# Mutations in a minibinder against a Skp1-related protein

The target is a Skp1-related protein from Caenorhabditis.

Target sequence: MNTTYAAQADDRHTNYIIQTLNGDQFKVTFKILGQSITFANAISKNHSESTPIRVPQIDTPTMEKVLEWCSRHKDDAPYNMNRKNKRPLVLPRWDKAFFDDMSSQQLFDVLSAVTHLKIPKLMDYMCKIIGTFASKKTSEDLKLLFEDNEGAGPASDQPGPSTA

Starting binder sequence: DEEEEEKEFVRSKIETLVEEFKRNGMSKEEQKEFMYSLFDRFFERRGEFLSKERLERIKKFFKPLIEELLK

Modelled complex:
């Protein structure tokens, strides 16, 4: 009997290889990767365990942060992103520290990565962080969100180097 | 289609973010200003990896959606 659906029925300890923009490879269990809809879909298409899943949209430092989060949360209860009634999130202490350790550039890099990888719980946590920063409007909170942008205003549309 | 899946995921998360703005008491004007600034920075980042045509399609899709959600 399958313990999960066939597309997601791989042994949770099965390792897959992901390859970043920089060409670095990470050998990661499905238990970790399955939190990403994008990785789960790639694996369900009969992806070989030995062939890297290439992710040229995400550089190595950013992927490391995403995988750190996913590894910390690999034992969480399944997250249902399609529930209508989303109760307010309370970020656990570890997650607060995880985001507090990021520069604003790292935060945007991770946001872009999570959008591509479609990690629902991480994205909802990031929406909470972003919403909190936007509402408090303190210099410290705005610095966490916009410090690395060149330009005068935190919410301003500002061109600048942002590539990893 | 991965582009359509990304659009639906992002749409869902815009709705989530607007709910957080409301919970935090932001005015509609504050929500709109912040959302457009966030989206402009996000599109700048994504534009490094997308064709100009695809980027413009995505902008044309999301800007009216933001206006509707913050109406």
């Amino acid at each position: 009997m399958n313990t999960t659906y066939a597309a997601q029925a791989d042994d949770r300890h099965t390792n897959y290889i992901i390859q970043t923009l920089n060409g670095d490879q990470f050998k990661v269990t499905f238990k970790i990767l399955g939190q990403s809809i994008t990785f789960a879909n790639a694996i369900s298409k009969n992806h070989s365990e030995s062939t890297p899943i290439r992710v040229p949209q995400i550089d190595t430092p950013t992927m490391e942060k995403v995988l750190e989060w996913c590894s910390r949360h690999k034992d969480d209860a399944p997250y249902n992103m399609n529930r209508k009634n989303k109760r307010p999130l309370v970020l656990p202490r570890w997650d607060k520290a995880f985001f507090d350790d990021m520069s604003s550039q790292q935060l945007f890099d991770v946001l872009s990565a999570v959008t591509h990888l479609k990690i629902p719980k991480l994205m909802d946590y990031m929406c909470k962080i972003i919403g909190t920063f936007a509402s408090k409007k303190t210099s410290e909170d705005l610095k966490l969100l916009f410090e690395d942008n060149e330009g005068a205003g935190p919410a301003s549309d500002q061109p600048g180097p942002s590539t990893a | 289609d991965e582009e359509e899946e990304e659009k639906e995921f992002v749409r869902s998360k815009i709705e989530t973010l607007v709910e957080e703005f409301k919970r935090n008491g932001m005015s509609k004007e504050e929500q709109k200003e912040f959302m457009y600034s966030l989206f402009d920075r996000f599109f700048e980042r994504r534009g490094e990896f997308l064709s100009k045509e695809r980027l413009e399609r995505i902008k044309k899709f999301f800007k009216p959606l933001i206006e509707e959600l913050l109406k």

All structures and effects on binding are computed predictions, not measurements.

## The polar side chains of binder helix 1

The first mutant carries Lys13Gln in helix 1 of the binder, where the lysine lies against target Met123 and forms a salt bridge with target Asp124. Predicted binding is improved, and this mutant becomes the parent, the design on which further mutations are made. Gln13 keeps the Met123 contact without the salt bridge, while binder Phe49 gains a contact with target Pro56. A neutral amide may suit this partly nonpolar site better than a charge does.

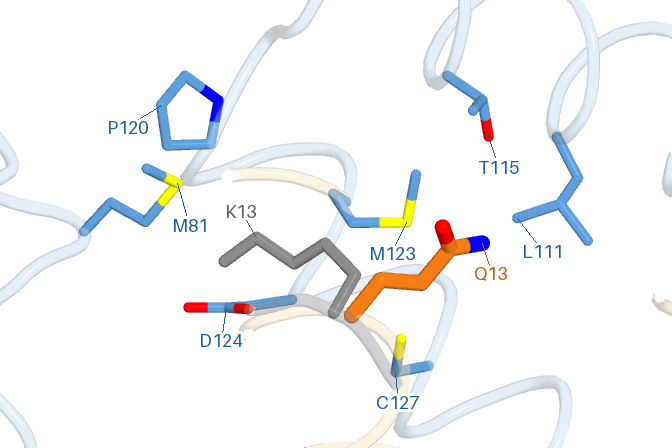
Lys13Gln, with the old side chain in gray, the new one in orange, and target residues including Met123 and Asp124 in blue. The close-ups each come from a single predicted structure, whose polar contacts are dashed; the text goes by what most predictions agree on, which may be fewer bonds.

Glu8His replaces a helix 1 glutamate that has no stable contact with the target. Predicted binding is essentially unchanged, and the parent is kept. His8 hydrogen-bonds to target Asn82, and binder Thr16 to target Asp124, but such bonds may do little more than replace bonds to water.

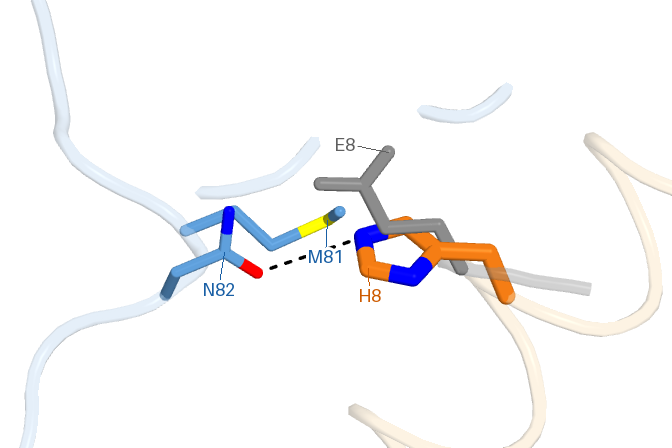
Glu8His beside target Met81 and Asn82.

The next mutant combines Arg23Glu with Lys52Pro. Arg23 hydrogen-bonds to the backbone of target Lys86 and rests on target Pro88, whereas Lys52, in helix 3, makes no lasting contact. The modelled interaction gets stronger, and both mutations are carried forward. Neither new residue engages the target consistently, so the contacts do not explain the gain, and neither mutation can be credited alone.

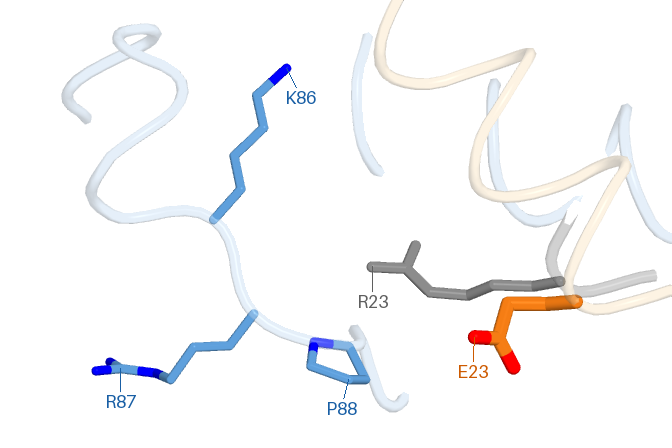
Arg23Glu near target Lys86, Arg87 and Pro88.

## The surface around target Leu111 and Ser112

In helix 2, Arg46Tyr replaces an arginine that only grazes target Ser112, Ala113, Thr115 and His116. Predicted binding is reduced, so Arg46 stays. The tyrosine lies against target Gln57, Ser112 and His116 and hydrogen-bonds to the Ala113 backbone, but binder Phe42 loses its contact with target Phe108. The rigid ring may make its new contacts at the expense of neighboring packing.

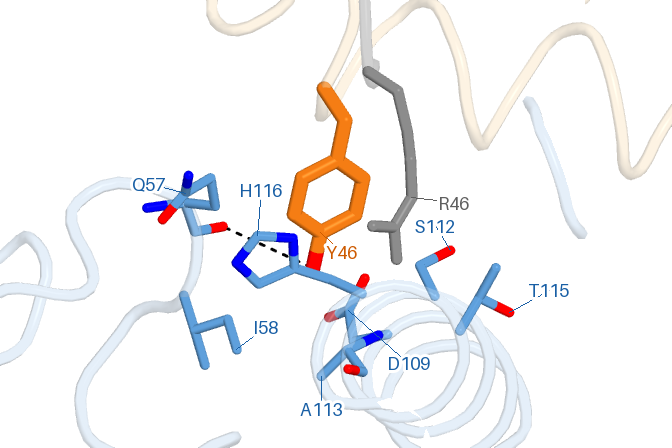
Arg46Tyr among target residues including Gln57, Ser112, Ala113 and His116.

Leu17Phe and Phe42Leu are made together. Leu17 in helix 1 touches target Cys127 and Ile130, and Phe42 in helix 2 touches target Phe108, Leu111 and Ser112. The pair improves predicted binding and defines the new parent. Both positions keep their partners; binder Thr16 gains packing and a hydrogen bond with target Asp124, and binder Glu20 loses contact with target Cys127. Moving bulk from one helix to the other may give a better fit, although the two effects are not separated.

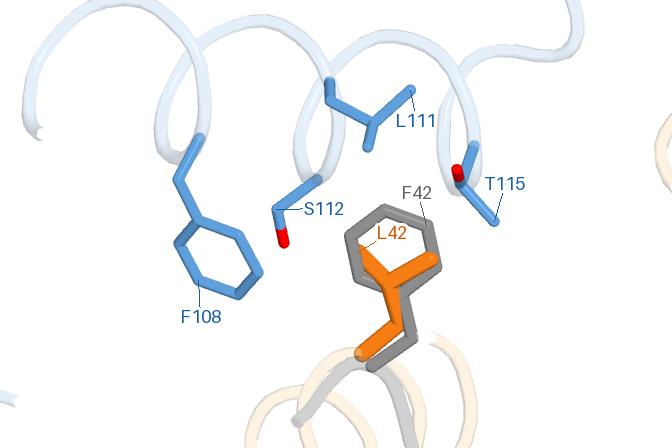
Phe42Leu against target Phe108, Leu111, Ser112 and Thr115.

Leu38Phe enlarges a helix 2 residue that sits among target Phe108, Leu111 and Phe146. The modelled interaction gets weaker, and the leucine is retained. Phe38 no longer contacts target Phe108, and binder Leu42 loses target Leu111. In helix 1, Phe9, Gln13 and Phe17 gain contacts while Glu5 and Glu6 lose some, which suggests that accommodating the ring shifts how the binder sits.

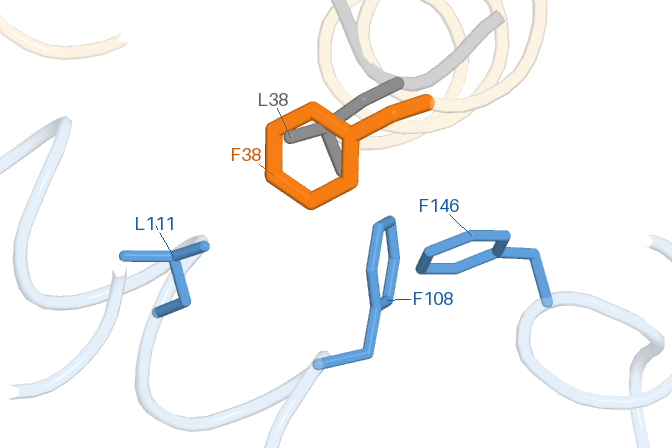
Leu38Phe with target Phe108, Leu111 and Phe146.

## The outer edges of the interface

Glu6Ala is paired with Glu48Arg. Glu6, early in helix 1, leans on target Lys118, while Glu48, late in helix 2, has no regular partner. There is no appreciable change in predicted binding, and neither mutation is kept. Ala6 only brushes target Lys118, as Arg48 does target Pro154 and Ala155. Binder Glu5 forms a salt bridge with that lysine, possibly making up for the shortened side chain.

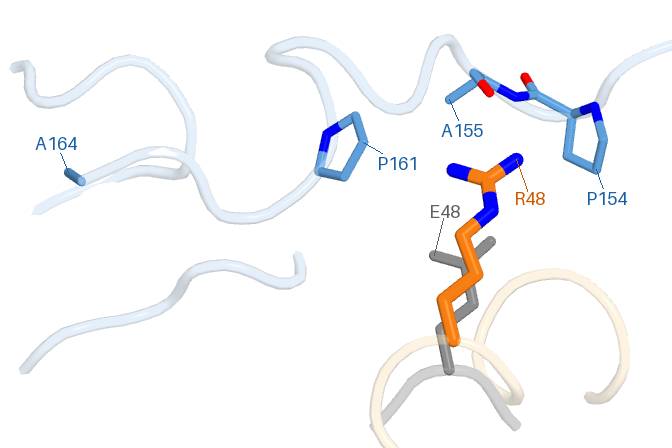
Glu48Arg near target Pro154, Ala155, Pro161 and Ala164.

Phe49Ser removes a helix 2 ring that rests against Pro56 and Gln57 in a target loop. This mutant has reduced predicted binding, and the parent stands. Ser49 makes no persistent contact, probably because it is too short and polar to cover the surface that the ring occupies.

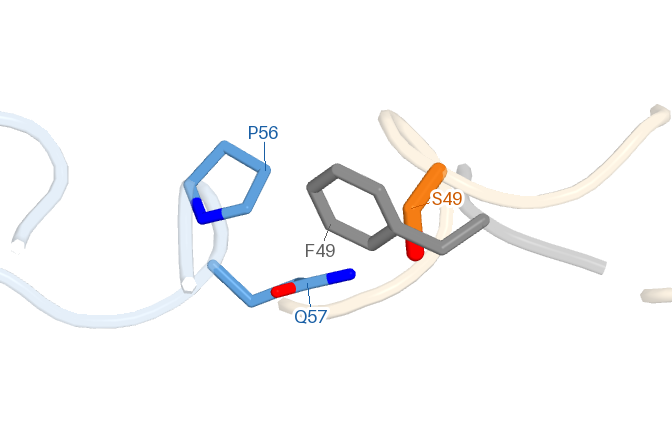
Phe49Ser beside target Pro56 and Gln57.

At the binder's N-terminus, Asp1Ser changes a residue with no sustained target contact. The modelled interaction stays about as strong, and Asp1 remains. Ser1 is equally unengaged, which probably explains the indifference. Elsewhere, binder Phe21 gains target Ala134 and binder Glu6 loses target Lys118.

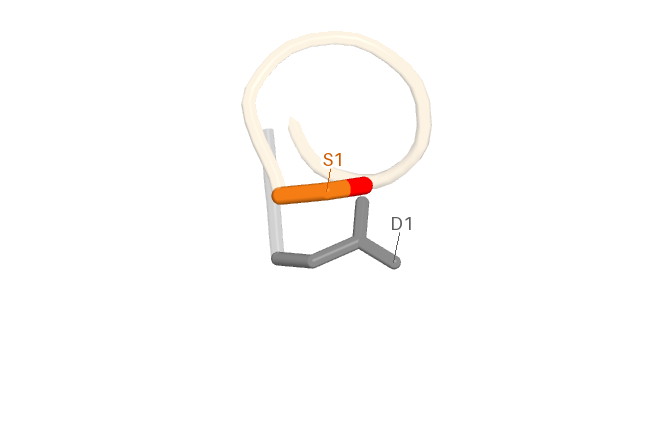
Asp1Ser, with no target residue close enough to be drawn.

Glu5Met alters a helix 1 residue that touches target Ile37 and Lys118 and hydrogen-bonds to target Asn41. Predicted binding is about the same, so the mutation is not carried forward. Met5 preserves both packing contacts without the hydrogen bond, suggesting that the bond is worth little or that nonpolar packing offsets its loss.

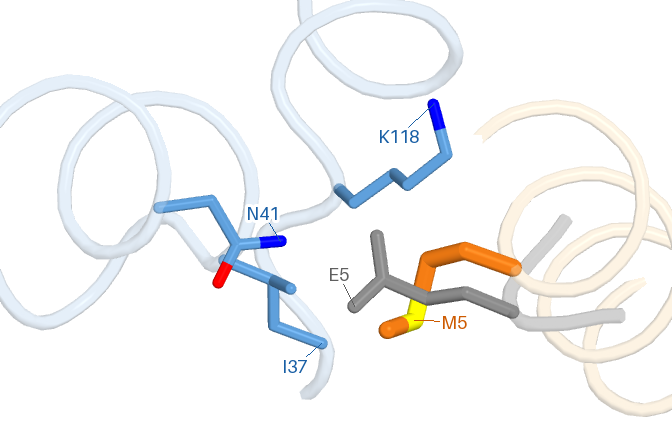
Glu5Met with target Ile37, Asn41 and Lys118.

## The patches at target Phe108 and Met123

Leu42Phe and Arg45Gly both lie in helix 2. Leu42 contacts target Phe108, Leu111 and Ser112, and Arg45 lies along target Phe108 while forming a salt bridge with target Asp109. Predicted binding is greatly reduced, and both mutations are dropped. Phe42 keeps Leu111 and Ser112 but misses Phe108, and Gly45 holds no contact, although binder Arg41 gains a hydrogen bond to target Gln105. Lost packing, the missing salt bridge and glycine's tendency to destabilize helices may all contribute; their shares are unknown.

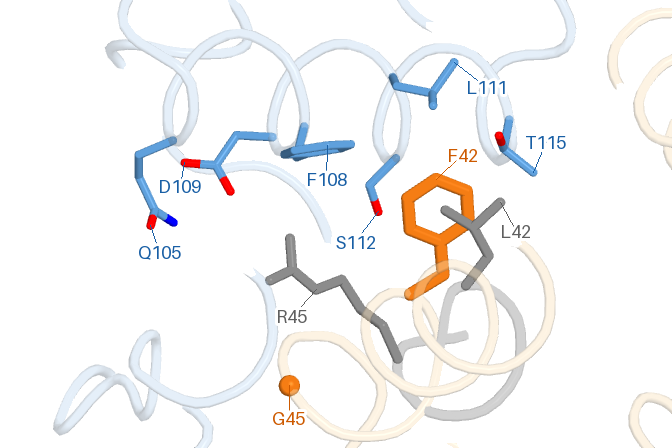
Leu42Phe and Arg45Gly facing target residues including Phe108, Asp109, Leu111 and Ser112.

Phe9Tyr adds a hydroxyl to a helix 1 ring surrounded by target Met81, Lys118, Ile119, Pro120 and Met123. The modelled interaction gets much weaker, and the parent keeps Phe9. Tyr9 hydrogen-bonds to the backbone of target Ile119 and reaches target Thr115, but loses its packing against Ile119 and Pro120. Binder Thr16 also loses packing against target Asp124. The pocket seems to accept the hydroxyl only by repositioning the ring, at a cost the new bond does not repay.

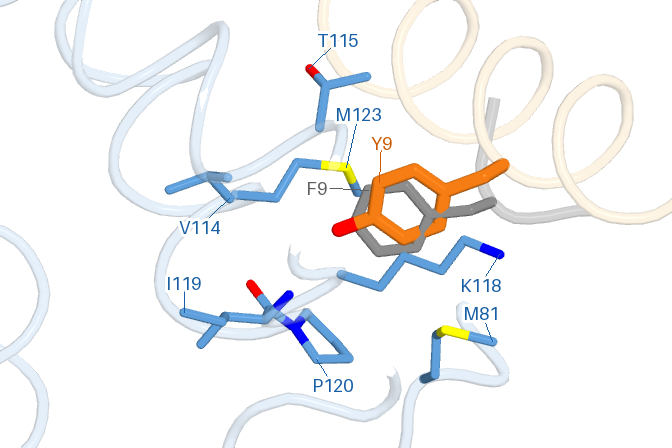
Phe9Tyr among target residues including Met81, Thr115, Ile119, Pro120 and Met123.

One turn along helix 1, Ser12Phe replaces a serine whose only partner is target Met81. Predicted binding is improved, making this mutant the parent. Phe12 spans target Tyr79, Met81, Pro120 and Met123; binder Glu23 gains target Pro88, and binder Thr16 loses its hydrogen bond to target Asp124. The ring probably buries nonpolar surface that serine leaves open, extending the cluster around binder Phe9.

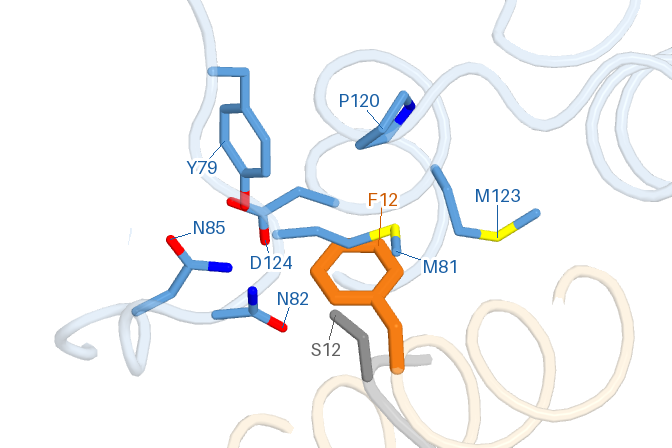
Ser12Phe with target residues including Tyr79, Met81, Pro120 and Met123.

## The surface around target Ile130, Ser135 and Phe146

Thr16Asn is combined with Glu30Lys. Thr16 in helix 1 touches target Asp124 and Cys127, and Glu30 in helix 2 has no stable contact in this parent. Predicted binding is effectively unchanged, and neither is adopted. Asn16 keeps both partners and adds hydrogen bonds to target Lys86 and, through its own backbone, target Arg87. Lys30 bonds to the target backbone at Ser135 and Lys137 and touches target Leu142. The cost of removing water from these polar groups may cancel their benefit.

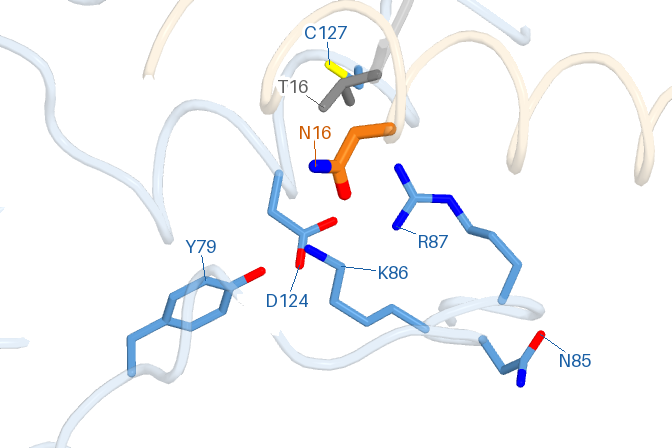
Thr16Asn near target residues including Lys86, Arg87, Asp124 and Cys127.

Phe34Arg and Glu44Pro change two helix 2 residues. Phe34 covers target Ile130 and Ala134, while Glu44 has no consistent partner. The result is a weaker modelled interaction, and the parent is retained. Arg34 gives up the ring's packing, instead bonding to the target backbone at Ala134 and Lys137 and touching target Thr138 and Leu142. Among other shifts, binder Leu38 loses target Leu111. The lost hydrophobic contact, a proline within the helix, or both could be responsible.

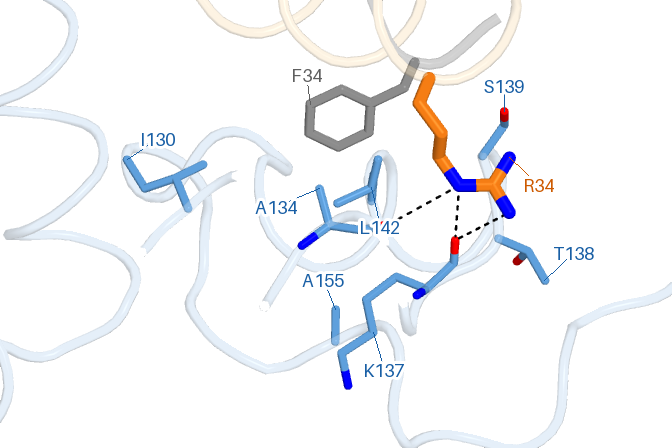
Phe34Arg with target residues including Ile130, Ala134, Lys137, Thr138 and Leu142.

Another mutant joins Asn24Asp to Glu30Lys. Asn24, late in helix 1, hydrogen-bonds to the backbone of target Gly131 and touches target Ser135; Glu30 is again unengaged. Predicted binding holds at about the parent's level, and the pair is set aside. Asp24 keeps Ser135 but loses the hydrogen bond, while Lys30 bonds to the target backbone at Ala134, Ser135 and Lys137 and touches target Leu142. These changes may be minor, or may offset each other.

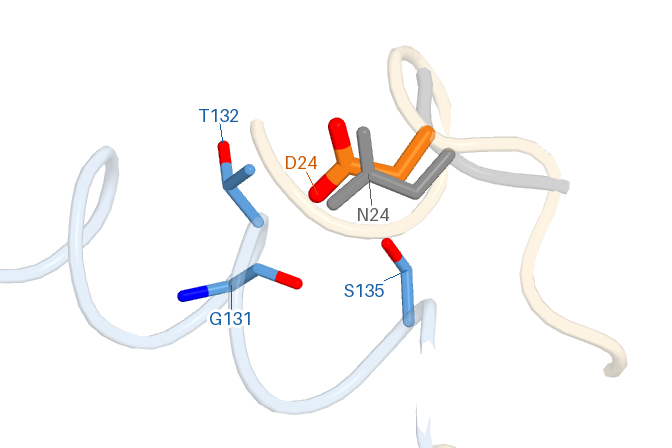
Asn24Asp beside target Gly131, Thr132 and Ser135.

Arg41Lys exchanges one basic residue for another at a helix 2 position that lies against target Phe108. The modelled interaction is neither clearly stronger nor weaker, so Arg41 stays. Lys41 retains that contact and also reaches target Phe146, suggesting that either long side chain can supply the packing.

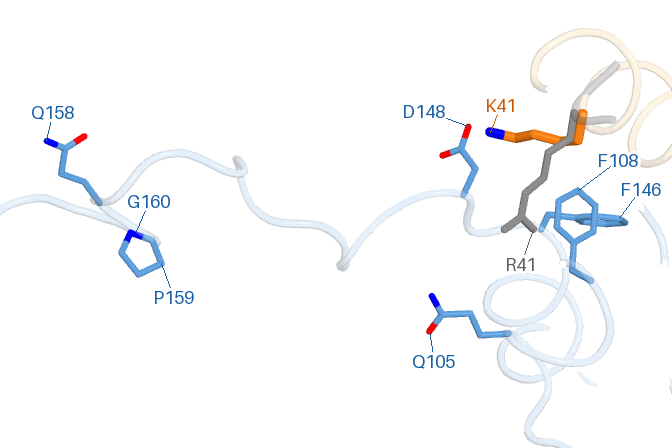
Arg41Lys near target residues including Phe108, Phe146 and Asp148.

Asn24Asp is also made alone, replacing the amide that bonds to the target's Gly131 backbone and rests on its Ser135. Predicted binding is essentially unchanged, and the parent keeps Asn24. Asp24 again retains only the Ser135 contact, while gains elsewhere include a salt bridge between binder Arg41 and target Asp148. The hydrogen bond appears dispensable, and comparison with the double mutant implies that Glu30Lys adds little.

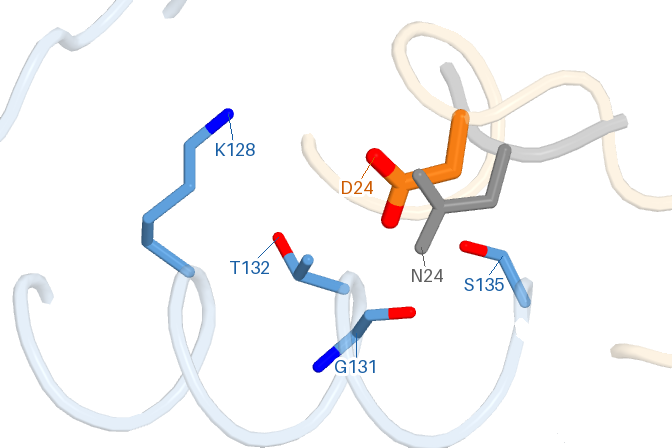
Asn24Asp with target Lys128, Gly131, Thr132 and Ser135.

## The interface as a whole

The best design is the parent established by Ser12Phe, which also carries Lys13Gln, Leu17Phe, Arg23Glu, Phe42Leu and Lys52Pro. Its predicted binding is greatly improved over the start, and its interface is modelled with confidence.

Final binder sequence: DEEEEEKEFVRFQIETFVEEFKENGMSKEEQKEFMYSLFDRLFERRGEFLSPERLERIKKFFKPLIEELLK

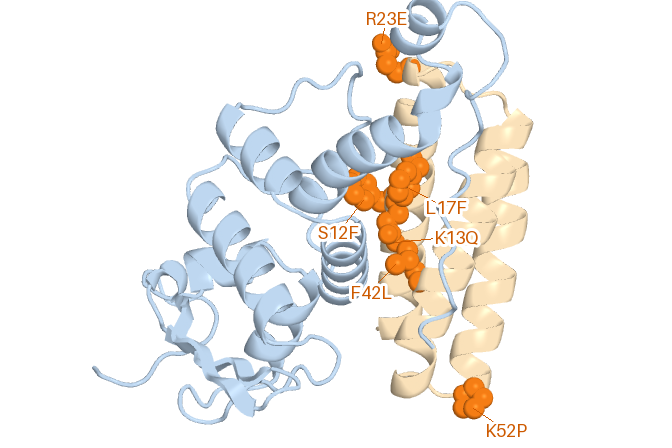
The final complex, with the target in pale blue, the binder in pale orange, and side chains that differ from the start as orange spheres.

The predictions favor a binder that presents well-fitted nonpolar side chains from two helices. On helix 1, phenylalanines at positions 9 and 12 cover the target patch around Met81, Pro120 and Met123. Glutamine is preferred to lysine at position 13, where it hydrogen-bonds to target Thr115 in the final model. On helix 2, leucine suits position 38 beside target Leu111, and phenylalanine suits position 49 against target Pro56 and Gln57.

Support for other binder residues comes only from paired mutations and is less certain. It points to Phe17 and Phe34 around target Ile130, Leu42 against target Phe108, and Arg45 bridging to target Asp109.

The predictions disfavor a hydroxyl on the ring at binder position 9, phenylalanine at 38, tyrosine at 46 and serine at 49. Both mutants that put glycine or proline into helix 2 also fare worse, although each carries a second mutation. Extra hydrogen bonds from positions 8, 16 and 30 bring no clear predicted gain, so covering the target's nonpolar patches with side chains of suitable size appears to matter more than adding polar contacts around them.